The starting design was a 63-residue, two-helix minibinder modelled against a helix-turn-helix domain-containing protein from Shewanella. All structures and effects described here came from computation, not from experiment.

Target sequence: MSNITFPIALWEGFEAVHTEQNQQTLIIHLKPIDNGHCACGKPAKAVHDTSLRSVSERTILAFQVQLRLPVRRILCPDCGIVREHISWLKPYARQTTLLIEHVEALLKLLPIKHISQLLGLHWHTIKTIDKRRLAREVTEPDWSRVKRLVMDEFALFK

Starting design: SPLEELEEYLEKEAKRMMKILEVILKLQGGDEEEVEKVRKEFREEMRHKRKMVREFAKELEES

The two are predicted to dock like this:
């Protein structure tokens, strides 16, 4: 009903159920709308387990934004018990993909110190994002080796 | 120029974030008066961030 007008690009597969504010932090609580999907595309048969996570999102106005959401392992009919695929959150990440991409875009234009001042993020957070970006970009394909690289749970070389 | 690129990127991102914020506020029961107040606050914050970006450019030139 009114939730149908919610922007598609926010947090696919989830809906905001309430918010709270702590000083300069806006906490948005998310609830899944279904049992989720496997990365293979199949809808989950069941939810195996759930853990609650806090994940950083892009700043809204002057607030730092934290998402509080269930992160689930699901039963995929083809793949077994796997982590739910979330299009805007990589496995084990503490930031949304949208935040990471925003910081990476700014890194092309500004030094870390200025991004830290602009976004209110600690410089170490930005440095970690930059290191991961550089690791992805420095993985030079030697064509005989590239097809043999296997992305692990930490996505070191994607 | 790199400054113009940065300002253009930030303006585009701000427009997206304002639209998202307006939807969230209306879903949480905000009326048009409350949305307009938040819109004004958002524009003021974006004006402040543009000033910061111009100060960054001065710092880079001075060092």
């Amino acid at each position: 009903m009114s939730n149908i007008t919610f922007p598609i690009a926010l947090w696919e597969g989830f809906e905001a159920v309430h918010t709270e504010q702590n000083q300069q932090t806006l906490i948005i609580h998310l609830k899944p709308i279904d049992n989720g999907h496997c990365a293979c595309g199949k809808p989950a048969k069941a939810v195996h387990d759930t853990s609650l996570r806090s994940v950083s999102e892009r700043t809204i106005l002057a607030f730092q934004v934290q998402l509080r959401l269930p992160v689930r392992r699901i039963l995929c009919p083809d793949c077994g018990i796997v982590r739910e695929h979330i299009s805007w959150l990589k496995p084990y990440a503490r930031q949304t993909t949208l935040l990471i991409e925003h910081v990476e875009a700014l890194l092309k234009l500004l030094p870390i110190k200025h991004i830290s001042q602009l976004l209110g993020l600690h410089w170490h957070t930005i440095k970690t994002i930059d290191k991961r970006r550089l690791a992805r970009e420095v993985t030079e394909p030697d064509w005989s080796r590239v097809k043999r690289l296997v992305m692990d749970e930490f996505a070191l070389f994607k | 120029s790199p400054l113009e690129e940065l300002e253009e990127y930030l303006e585009k991102e701000a427009k997206r974030m304002m639209k998202i914020l307006e939807v969230i506020l209306k879903l949480q029961g905000g009326d048009e008066e409350e949305v307009e107040k938040v819109r004004k606050e958002f524009r003021e914050e974006m004006r402040h961030k543009r000033k910061m970006v111009r100060e960054f450019a001065k710092e880079l030139e001075e060092s």

On the binder's first helix, L6 and Y9 lay against the target helix bearing H102, A105, L106 and L109, E13 formed a salt bridge with target R58, and M17 and L21 met target I60. On its second helix, F42 and E45 rested on target L61, while the stretch from K49 to L60 covered target residues between L110 and L118. Each variant was built on the working design, the best obtained up to that point.

## Variant 1: P2L, F42H

Binder P2 had no stable target contact, and F42 lay against target L61. Together, P2L and F42H were computed to be favorable and entered the working design. L2 reached target L109, whereas H42 only grazed L61. The added hydrophobic contact may explain the gain, although neither substitution was tested alone.

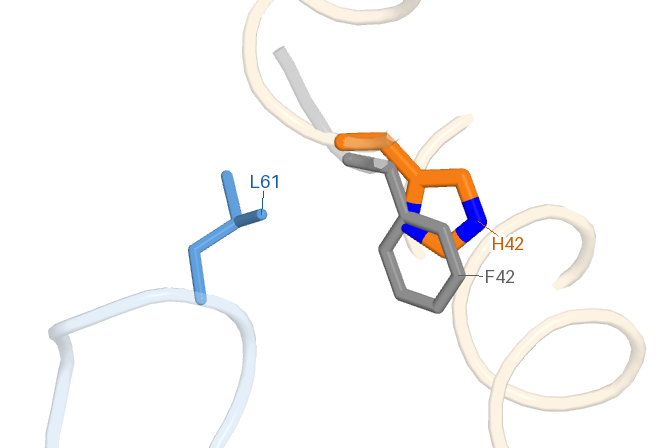
F42H beside target L61, with the old side chain in gray, the new one in orange and the target in blue. The close-ups each come from a single predicted structure, whose polar contacts are dashed; the text follows the consensus of the predictions, so the two can differ.

## Variant 2: E41M

E41M replaced a glutamate that only brushed target L61. Computed binding was essentially unchanged, and the substitution was not kept. The methionine settled against L61, suggesting that extra nonpolar contact there was worth little.

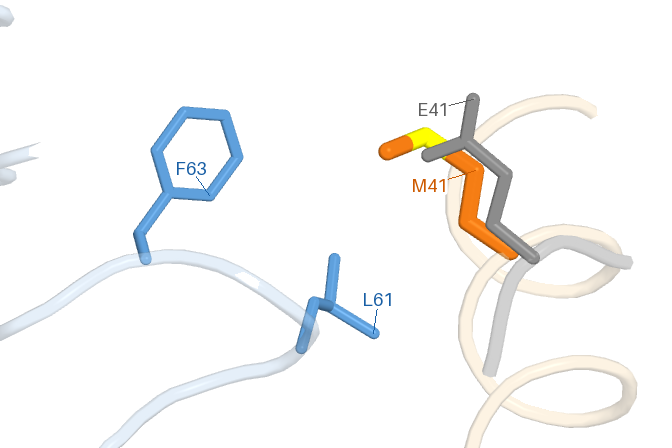
E41M with target L61 and F63.

## Variant 3: E13Q, K19L, L60F

Binder E13 paired with target R58 and hydrogen-bonded to H102, K19 skimmed target I8, and L60 touched target P111 and H114. The three substitutions were predicted to destabilize the complex strongly. Q13 hydrogen-bonded to R58 but lacked the charge for a salt bridge, L19 scarcely reached target L10, and F60 made no lasting contact. Losing either the ion pair or the leucine contacts could have been responsible.

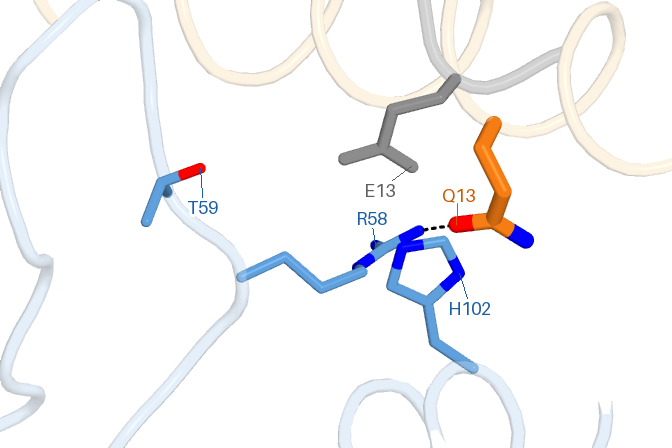
E13Q with target R58, T59 and H102.

## Variant 4: E5V, F56S

Binder E5 leaned on target L109, and F56 on target L110 and H114. With E5V and F56S, computed binding went down sharply. The binder could not be placed reliably, leaving no contacts to interpret. Valine and serine are both modest helix formers and may have weakened the binder's helices.

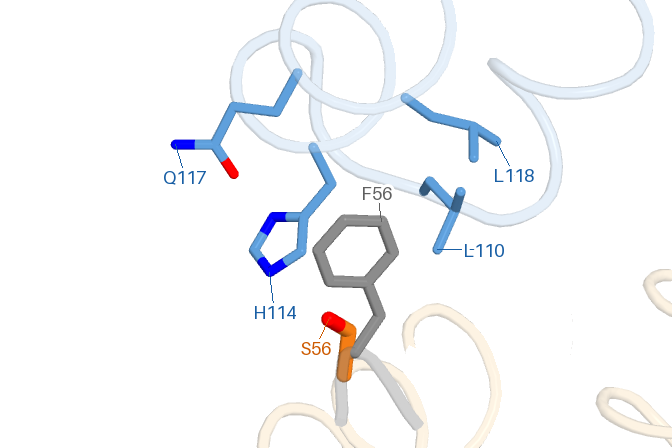
F56S with target L110, H114, Q117 and L118.

## Variant 5: V23T, Q28M

Binder V23 contacted target I4, and Q28 hydrogen-bonded to target T19. The pair of substitutions was computed to be unfavorable. T23 lay against target F6 and P7, and M28 touched T19 without the hydrogen bond, a loss that plausibly contributed.

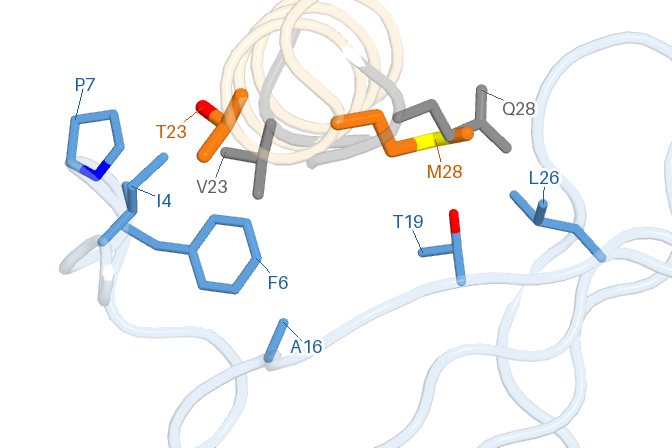
V23T and Q28M with target residues including I4, F6, P7 and T19.

## Variant 6: R16T, M17I, E41W

Binder R16 sat against the similarly charged target R58, M17 covered target I60 and L61, and E41 hardly reached L61. The combination was predicted to be neutral and was not retained. T16 removed the charge opposition, I17 kept only I60, and W41 spanned target L61 and F63. Gains and losses may have cancelled.

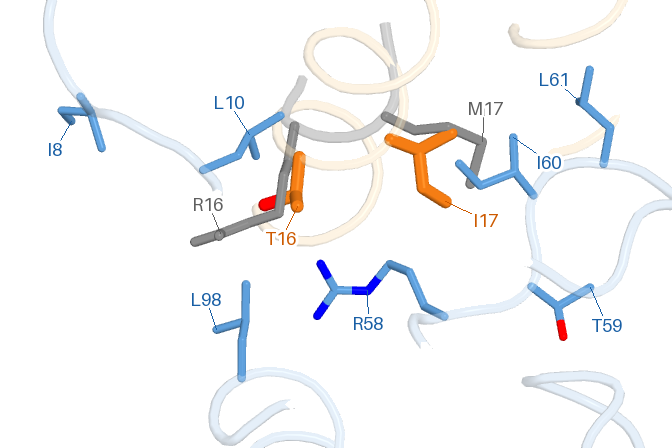
M17I and R16T with target residues including R58, I60 and L61.

## Variant 7: E45K, E59R

These substitutions reversed the charges of binder E45, which rested on target L61, and E59, which hydrogen-bonded to target H114. They were computed to be highly unfavorable. No dependable binding geometry emerged, so the cause was uncertain, although positive charge may have been unsuitable at either site.

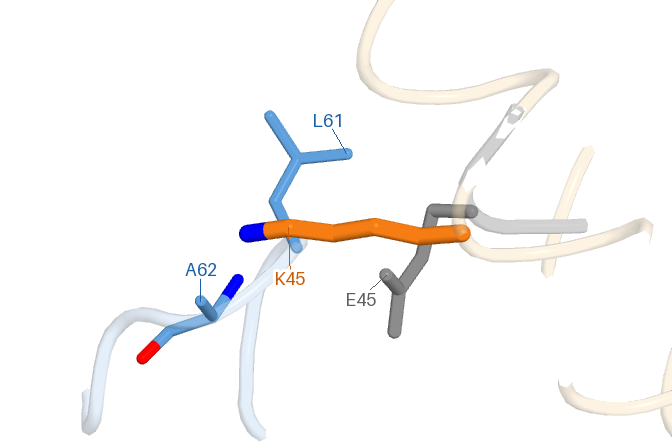
E45K near target L61 and A62, with the variant superimposed on the earlier design's pose.

## Variant 8: E5K

E5K reversed the charge of a side chain adjoining target L109. Computed binding held about level, and the working design stayed as it was. Lysine kept the contact, which probably relied on the side chain's methylene groups more than its charge.

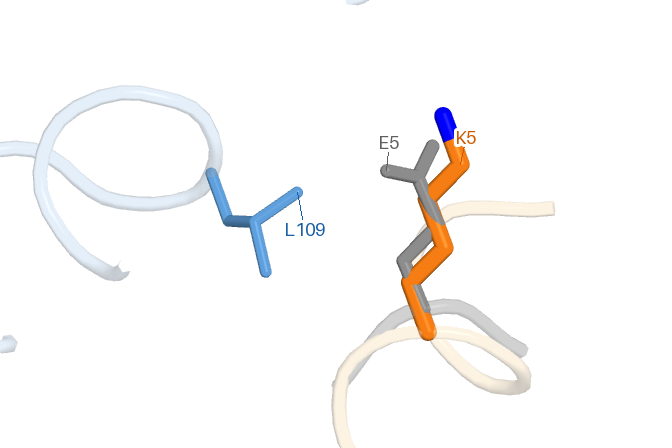
E5K with target L109.

## Variant 9: K26I

K26I replaced a lysine in marginal contact with target I4. It had no appreciable predicted effect and was not carried forward. Isoleucine did engage I4, but this contact near the target's N terminus apparently added little.

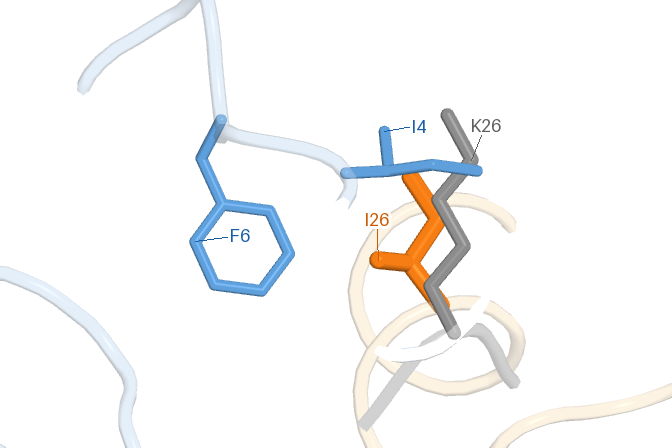
K26I with target I4 and F6.

## Variant 10: E5V, V23E, E45R

Binder E5, V23 and E45 touched target L109, I4 and L61, respectively. Their replacement was predicted to destabilize the complex greatly. V5 met target L109 and F154, E23 moved to target P7, and R45 to target A62. Binder M17, I24 and L27 each lost a contact, suggesting a wider shift that could not be assigned to one substitution.

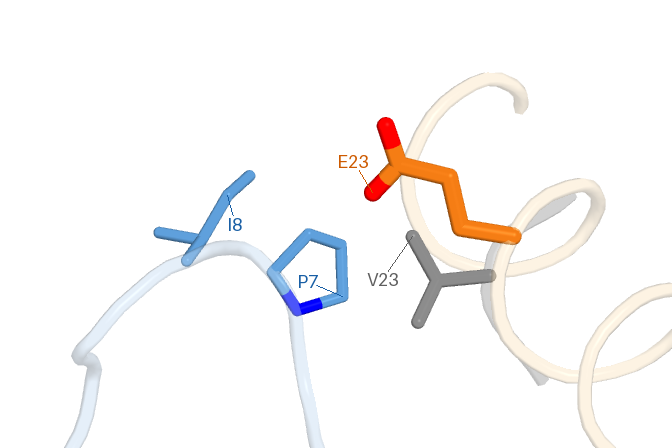
V23E near target P7 and I8, with the old binder superimposed on the new pose.

## Variant 11: K19Y, E45R

Binder K19 lightly touched target I8, and E45 lay on target L61. With K19Y and E45R, computed binding went down. Y19 covered target P7 and I8, and R45 met target L61 and A62, while binder M17 lost L61. Every variant with a basic residue at position 45 had fared poorly, which implicated that charge without isolating it.

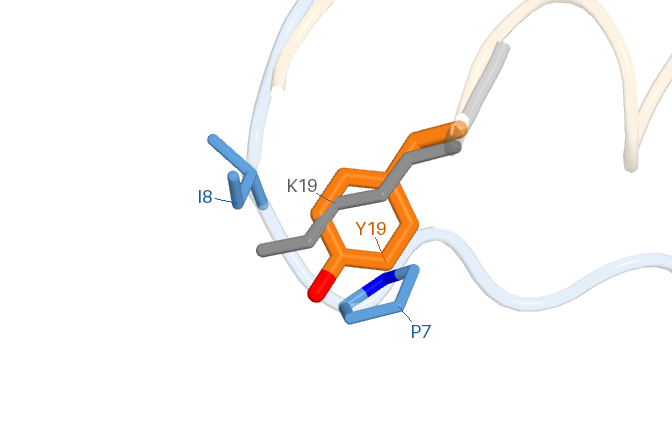
K19Y with target P7 and I8.

## Variant 12: E5R, M17Q, K19R

Binder E5 adjoined target L109, M17 lay across target I60 and L61, and K19 grazed target I8. The substitutions were predicted to stabilize the complex strongly, and all three joined the working design. R5 kept L109. Q17 retained I60 and hydrogen-bonded to the backbone of target T59, while R19 bonded to the backbone of I8 and rested on target L10. Satisfying these backbone groups probably helped, although the individual contributions were unresolved.

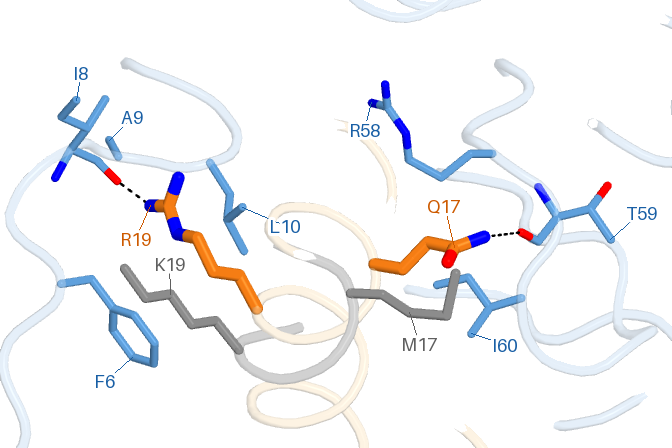
M17Q and K19R with target residues including I8, L10, T59 and I60.

## Variant 13: Y9L

Y9L replaced a tyrosine spread over target H102, A105, L106 and L109. Computed binding went up, and the variant became the working design. L9 touched just A105 and L106, while binder I24 gained target L26 and binder L60 regained target H114. The smaller aliphatic side chain may have let the binder seat better.

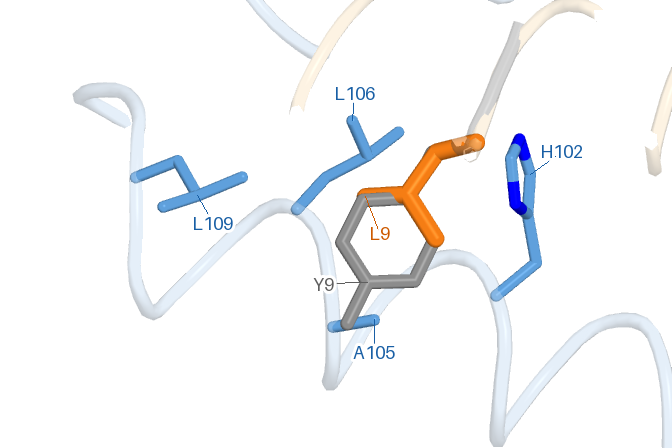
Y9L with target H102, A105, L106 and L109.

## Variant 14: R16H, R19V

Binder R16, still near target R58, now formed a salt bridge with target E57 and bonded to the backbone of target L10; R19 bonded to that of target I8. Replacing both arginines was computed to be neutral, and they were retained. H16 hydrogen-bonded to R58, and V19 met target F6 and L10, perhaps offsetting the lost polar interactions.

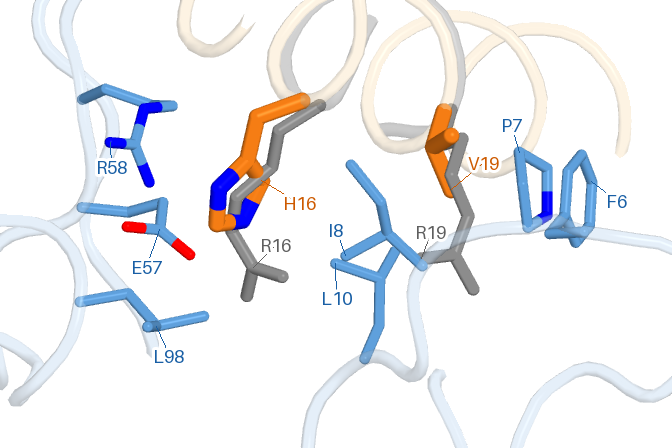
R16H and R19V with target residues including F6, I8, L10, E57 and R58.

## Variant 15: F56T

F56T removed a ring lying against target L110 and H114. Predicted stability barely moved, and the substitution was not adopted. Threonine kept only H114, suggesting that the ring was dispensable.

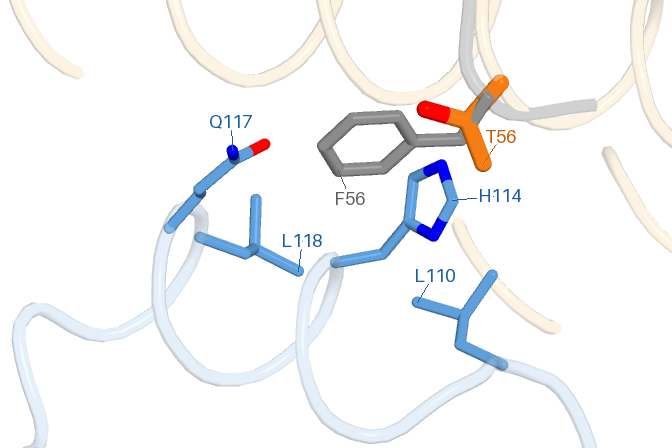
F56T with target L110, H114, Q117 and L118.

## Variant 16: R16F, E45D

Binder R16 made polar contacts with target L10 and E57, and E45 now hydrogen-bonded to the backbone of target L61. R16F and E45D left computed binding about the same and were not kept. F16 lay against target L10, R58 and L98, and D45 touched L61 without the bond. Nonpolar contact and relief of repulsion from R58 may have compensated for the losses.

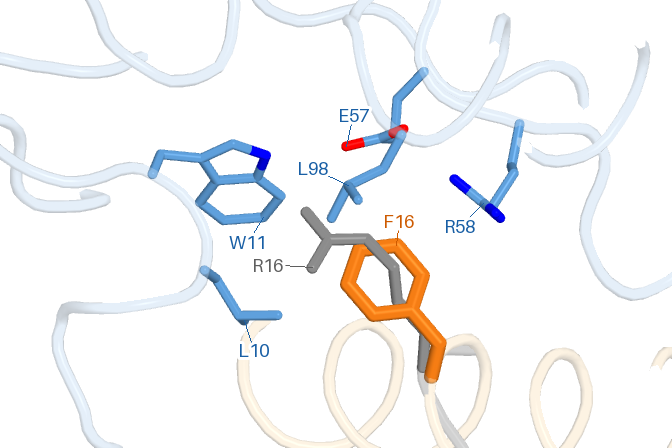
R16F with target L10, W11, E57, R58 and L98.

## Variant 17: E22L

E22L altered a position with no persistent target contact. It was computed to be neutral and was not taken up. Leucine found no partner either, consistent with a site outside the interface.

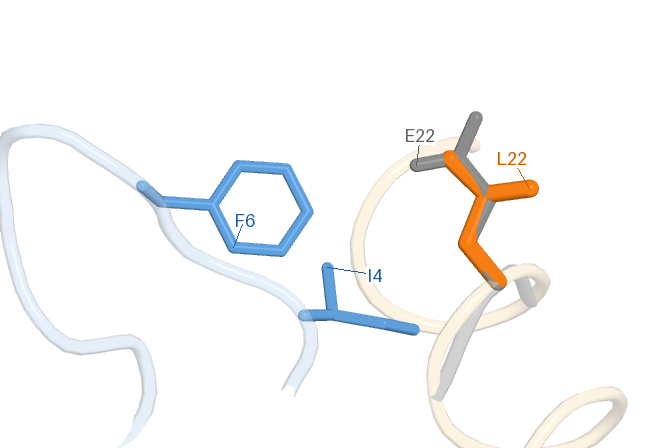
E22L with target I4 and F6.

## Final design and target preferences

Variant 13 was the best overall, with predicted binding far above that of the starting design. It carried P2L, E5R, Y9L, M17Q, K19R and F42H.

Final design: SLLERLEELLEKEAKRQMRILEVILKLQGGDEEEVEKVRKEHREEMRHKRKMVREFAKELEES

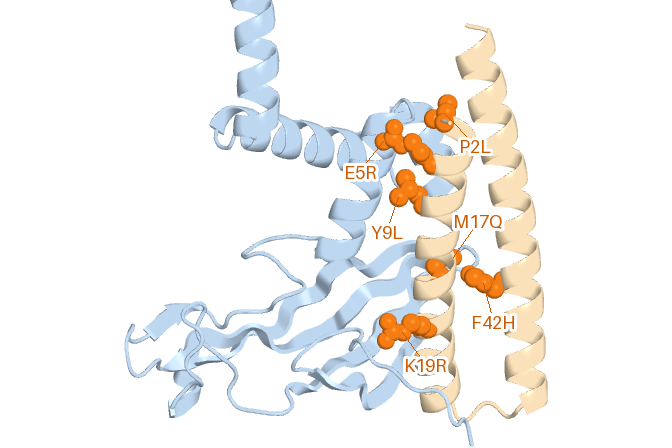
The whole final complex, with the target in pale blue, the binder in pale orange and side chains that differ from the start as orange spheres.

The predictions favored a binder whose first helix carried most of the interface. Leucines at binder positions 2, 6 and 9 and a long side chain at 5 covered the target patch from A105 to L110, with leucine preferred over tyrosine at 9. The middle of the helix was best polar: E13 paired with target R58, and Q17 and R19 reached the target backbone, although positions 16 and 19 tolerated some alternatives. Binder I20, L21, I24 and L27 supplied hydrophobic contact with the target's strands and loops, and Q28 bonded to target T19.

On the second helix, the predictions favored an acidic residue at position 45, beside target L61. Binder K49, V53 and L60 held the target surface around L118 and H114, while position 56 did not need an aromatic ring. Added hydrophobicity at binder positions 22, 26 and 41 brought no computed benefit. The changes to avoid, each seen only in combination, were chiefly a basic residue at 45 and valine at 5, and more tentatively loss of the charge at 13 or the hydrogen bond at 28.